Target, COA1 from Bugula neritina (possibly one domain of it): MYQSFKKLIAANAVWKFCAAGALVPLSAALYNEKVQVDLKKQPYYMDSMKLISGYPVLEEYLGKSYSIKRISRGASSNTRIGKEFASLDIPVQGPKDRGVIHIQASRHLNGWVVDQMDIKLRNAQKEWTFYRNQKLGDE

Starting nanobody, the binder: EVQLVESGGGLVQPGGSLRLSCVGSGRSLSYLQVGWYRQAPGQEPEFLARIFPNGGTEYADSVKGRFTISRDLAKSTVYLQMDYLKPEDTAVYYCNAEDPLRGSEAWGQGTQVTVSS

The site combines a target helix carrying V57, E60 and Y61, a strand from W128 to R132, and the loop running on to E139. Residues are numbered sequentially along each chain, not by an antibody scheme, and mutations are always in the binder. Nothing here is measured: structures are predicted, and outcomes are inferred from them. Each mutant is compared with the parent, the best design so far.

## Positions 55, 100 and 101

What does G55->S + P100->G + L101->H do? G55 pairs backbones with target G137, while CDR3's P100 lies against target W128, and L101 against target Y61 and L121.

Predicted affinity falls sharply, with no reliable pose. Lost rigidity or nonpolar contact could be responsible, but the mutations cannot be separated.

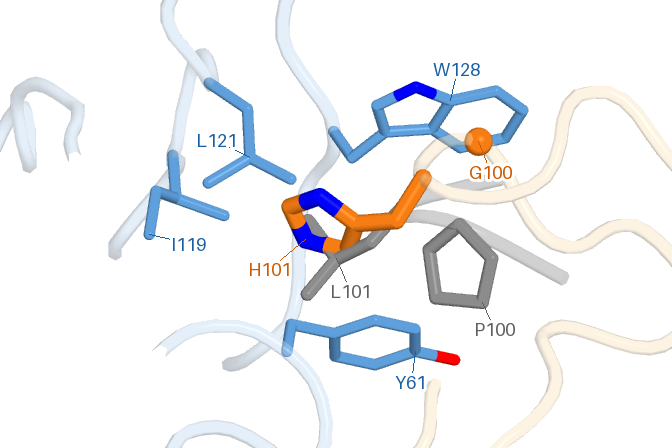
L101->H and P100->G overlaid on the parent's pose near target Y61, L121 and W128, with old side chains gray, new ones orange and target residues blue. Only one of the repeated predictions is pictured each time, with dashes for its possible hydrogen bonds; the description keeps to bonds found in a majority of the models.

## Positions 101 and 102

How does L101->A + R102->K fare? Both old residues touch target Y61, and R102 forms a salt bridge with target E60.

The modelled interaction gets much weaker, and placement is uncertain. Lysine keeps the charge, so the shortened leucine is a plausible, unproven cause.

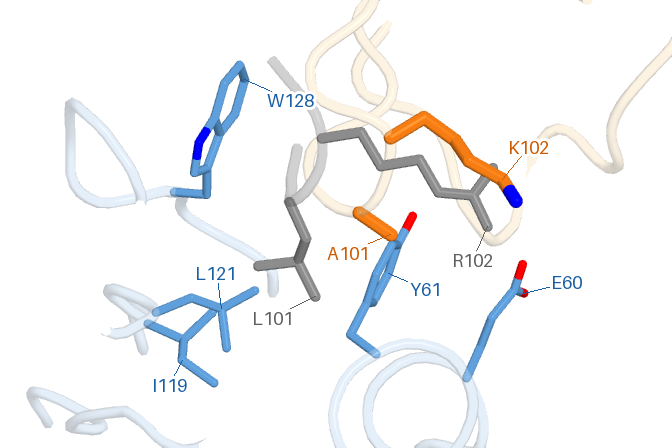
L101->A and R102->K overlaid on the parent's pose near target E60, Y61 and L121.

## Positions 54 and 101

What about N54->F + L101->M? N54, in CDR2, hydrogen-bonds to the backbone of target F130 and R132 and rests on Y131. L101 meets target Y61 and L121.

Predicted affinity drops steeply, without a trustworthy pose. Phenylalanine may be too bulky beside the strand, though methionine could contribute.

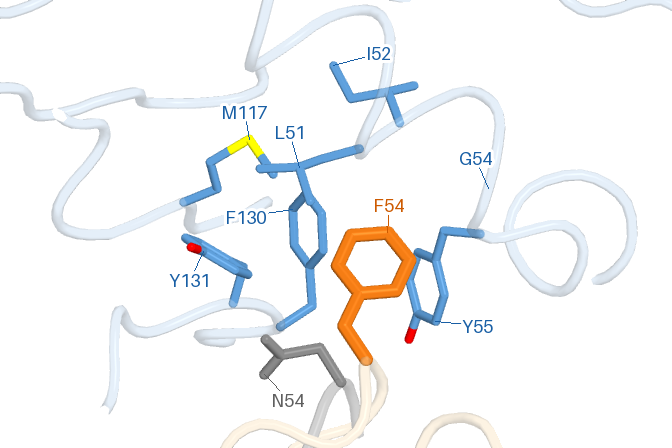
N54->F near target Y55, F130 and Y131.

## Positions 27, 56 and 100

What follows from R27->S + G56->V + P100->L? R27, in CDR1, bonds to target E60 and Y61. G56 grazes target R132, K135 and L136, and P100 contacts target W128.

The modelled interaction is far weaker, with no dependable pose. Serine cannot form the salt bridge, but any of these mutations might matter.

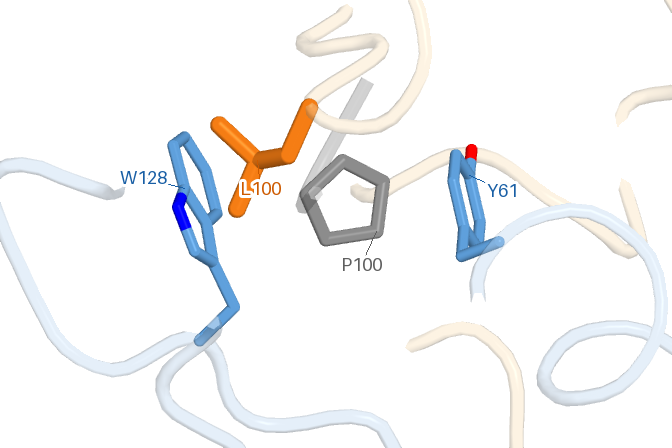
P100->L overlaid on the parent's pose near target Y61 and W128.

## Positions 33 and 102

What is the effect of Q33->A + R102->G? Q33, in CDR1, brushes target T129, and R102 engages target E60 and Y61.

Predicted affinity rises, and this mutant becomes the parent. Neither new residue holds a steady contact, so the contacts leave the gain unexplained. The R102 salt bridge appears dispensable.

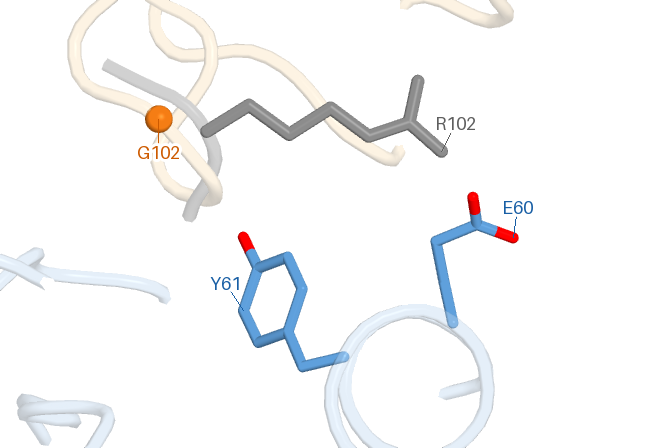
R102->G near target E60 and Y61.

## Position 100

What does P100->L do alone? The proline now sits against target Y61 and W128.

The modelled interaction weakens greatly, and the pose becomes unreliable. Leucine is also nonpolar, so proline's compact shape or backbone constraint probably matters, consistent with the earlier glycine and leucine mutants.

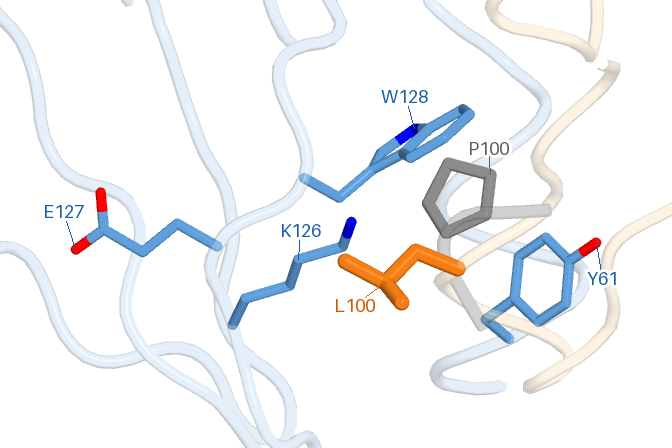
P100->L near target Y61 and W128.

## Position 54

How does N54->K compare? N54 lies against target Y55 and Y131 and bonds to the backbone of F130 and R132.

Predicted affinity falls a long way, with no convincing pose. The spot probably suits a small, neutral amide better than long, charged lysine or bulky phenylalanine.

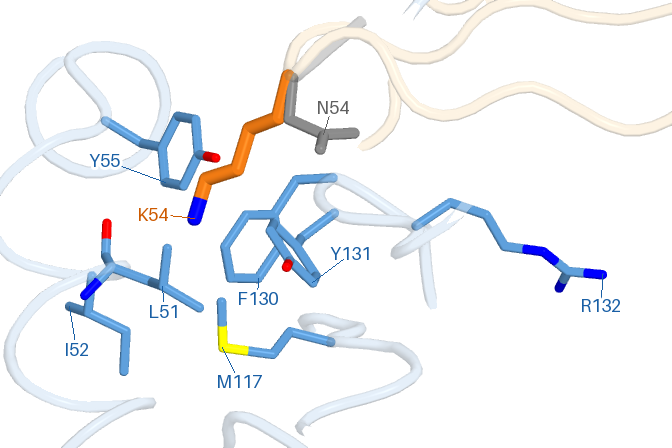
N54->K overlaid on the parent's pose near target Y55, F130, Y131 and R132.

## Position 99

What happens with D99->V? In this parent, CDR3's D99 only skims target W128.

The modelled interaction gets much stronger, making this the new parent. V99 packs against target Y61, which binder L101 leaves. Binder A33 and E98 gain contact with target W128, and binder P53 with target V57. A nonpolar side chain likely suits these aromatic surroundings better than a charge that prefers water.

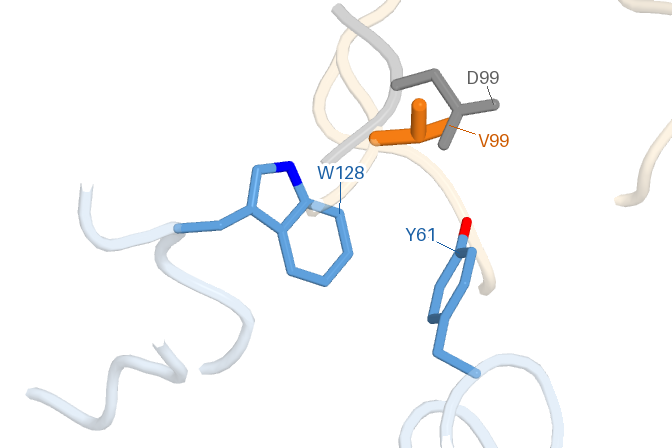
D99->V near target Y61 and W128.

## Positions 54 and 58

What comes of N54->I + E58->R? N54 bonds to the target strand, and E58, also in CDR2, forms a salt bridge with target R132.

Down goes predicted affinity, by a wide margin, with placement uncertain. Isoleucine lacks the amide and arginine would face a like charge, so either could be responsible.

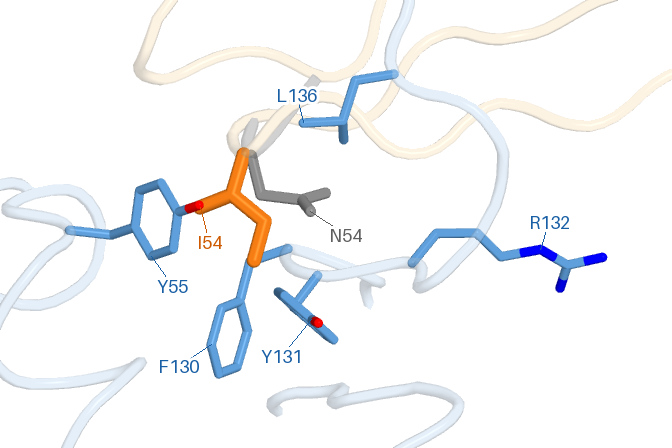
N54->I overlaid on the parent's pose near target Y55, F130, Y131 and R132.

## Positions 31, 33 and 102

How about Y31->M + A33->Q + G102->R? Y31, in CDR1, touches target P56, V57 and E60, and its backbone bonds to Y61. A33 meets target W128, while G102 has no lasting partner.

Predicted affinity rises, and all three mutations carry forward. M31 keeps the tyrosine's contacts, Q33 adds a hydrogen bond to the backbone of target T129, and R102 only grazes target N123 and Q125. Binder R27 loses its hydrogen bond to target Y61. The new bond or methionine's flexibility may help, but neither is tested alone.

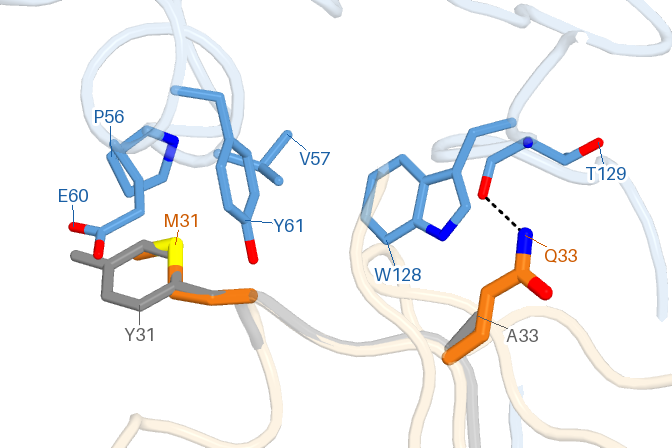
Y31->M and A33->Q near target P56, V57, E60, Y61, W128 and T129.

## Positions 32 and 58

What does L32->Y + E58->L bring? L32, in CDR1, lightly touches target Y61 and W128, and E58 pairs with target R132.

The modelled interaction becomes far weaker. Y32 just brushes target W128, and L58 rests on target R132 without a salt bridge. Binder R19 also loses its bridge to target E139, and helix contacts loosen. Lost charge pairing may outweigh new bonds elsewhere, though the larger tyrosine could also shift CDR1.

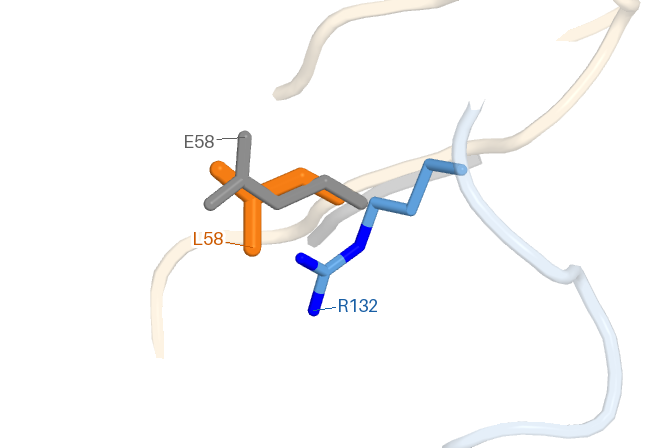
E58->L near target R132.

## Positions 31, 52 and 58

Where does M31->V + F52->I + E58->R lead? M31 lies along the target helix, CDR2's F52 covers target T129 and R132, and E58 pairs with that arginine.

Predicted affinity plunges, and no credible pose emerges. Losing both the ring and the negative charge beside target R132 is a possible reason, although valine may contribute.

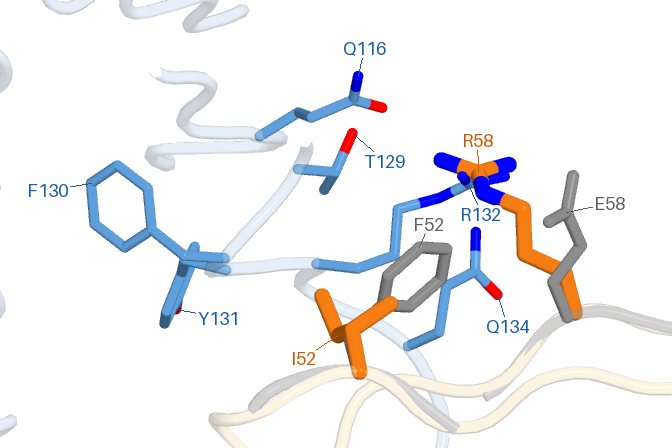
E58->R and F52->I overlaid on the parent's pose near target T129 and R132.

## Position 99 again

What does V99->D do in this parent? V99 sits against target Y61.

The modelled interaction gets much weaker. D99 hydrogen-bonds to target Y61, but binder R27, M31 and P53 lose packing against target Y61, P56 and V57, respectively. Nonpolar contact here seems to seat the binder on the helix better than that bond does.

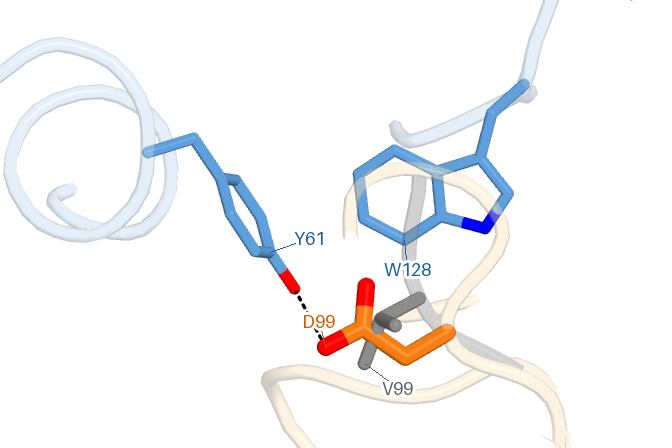
V99->D near target Y61 and W128.

## Positions 31, 52 and 99

How does M31->Y + F52->Y + V99->D turn out? M31 spans target P56, V57, E60 and Y61, F52 covers target T129 and R132, and V99 meets target Y61.

Predicted affinity falls heavily. Y52 keeps the ring's contacts, but Y31 retains only target V57, D99 has no steady partner, and binder E58 loses its salt bridge. V99->D alone causes a large fall, so the tyrosines' share is unclear.

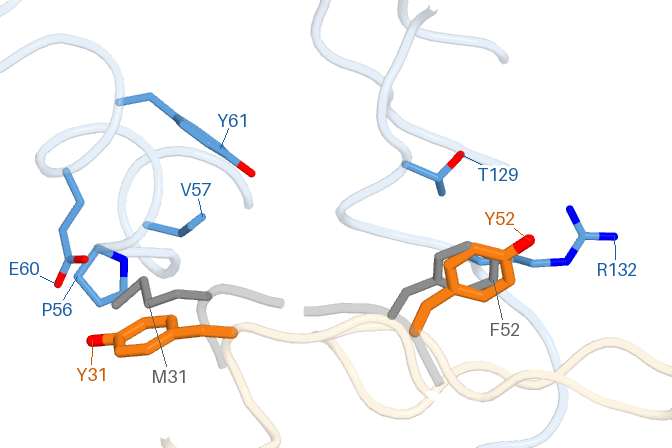
M31->Y and F52->Y near target P56, V57, E60, Y61, T129 and R132.

## Positions 52 and 55

What results from F52->G + G55->Y? F52 rests on target T129 and R132, and G55 pairs backbones with target G137.

The modelled interaction weakens drastically, leaving the pose in doubt. Removing the ring may leave a gap, and tyrosine may crowd the backbone pairing.

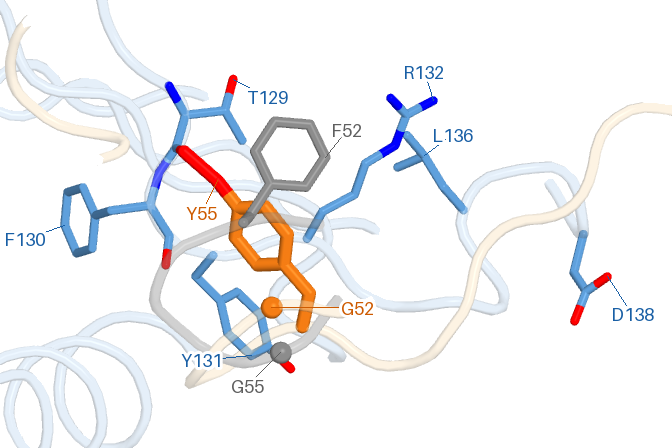
G55->Y and F52->G near target T129, R132, L136 and D138.

## What the predictions favor

The best design comes from Y31->M + A33->Q + G102->R. It differs from the start only by Y31->M + D99->V, and its predicted affinity is far higher, with a confidently modelled interface.

Its sequence: EVQLVESGGGLVQPGGSLRLSCVGSGRSLSMLQVGWYRQAPGQEPEFLARIFPNGGTEYADSVKGRFTISRDLAKSTVYLQMDYLKPEDTAVYYCNAEVPLRGSEAWGQGTQVTVSS

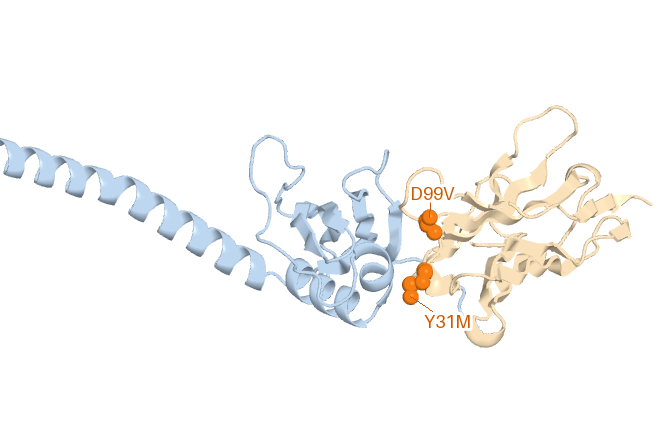
The final complex, with the target pale blue, the binder pale orange and side chains that differ from the start as orange spheres.

The predictions favor nonpolar CDR3 residues against target Y61, L121 and W128, most clearly valine at binder position 99 and proline at 100. Along the target strand they favor a small, neutral amide at binder position 54.

Support is less direct for binder L101, flexible M31 on the helix, an aromatic ring at 52, glycine at 55 and acidic E58 opposite target R132, since these only change in combination. Binder R27 pairs with target E60, while framework R19, S70 and R71 hold the target's G137 to E139 stretch.

The predictions argue against aspartate at binder position 99, leucine at 100 and lysine at 54, and more tentatively against bulk at 54 or 55 and a positive charge facing target R132.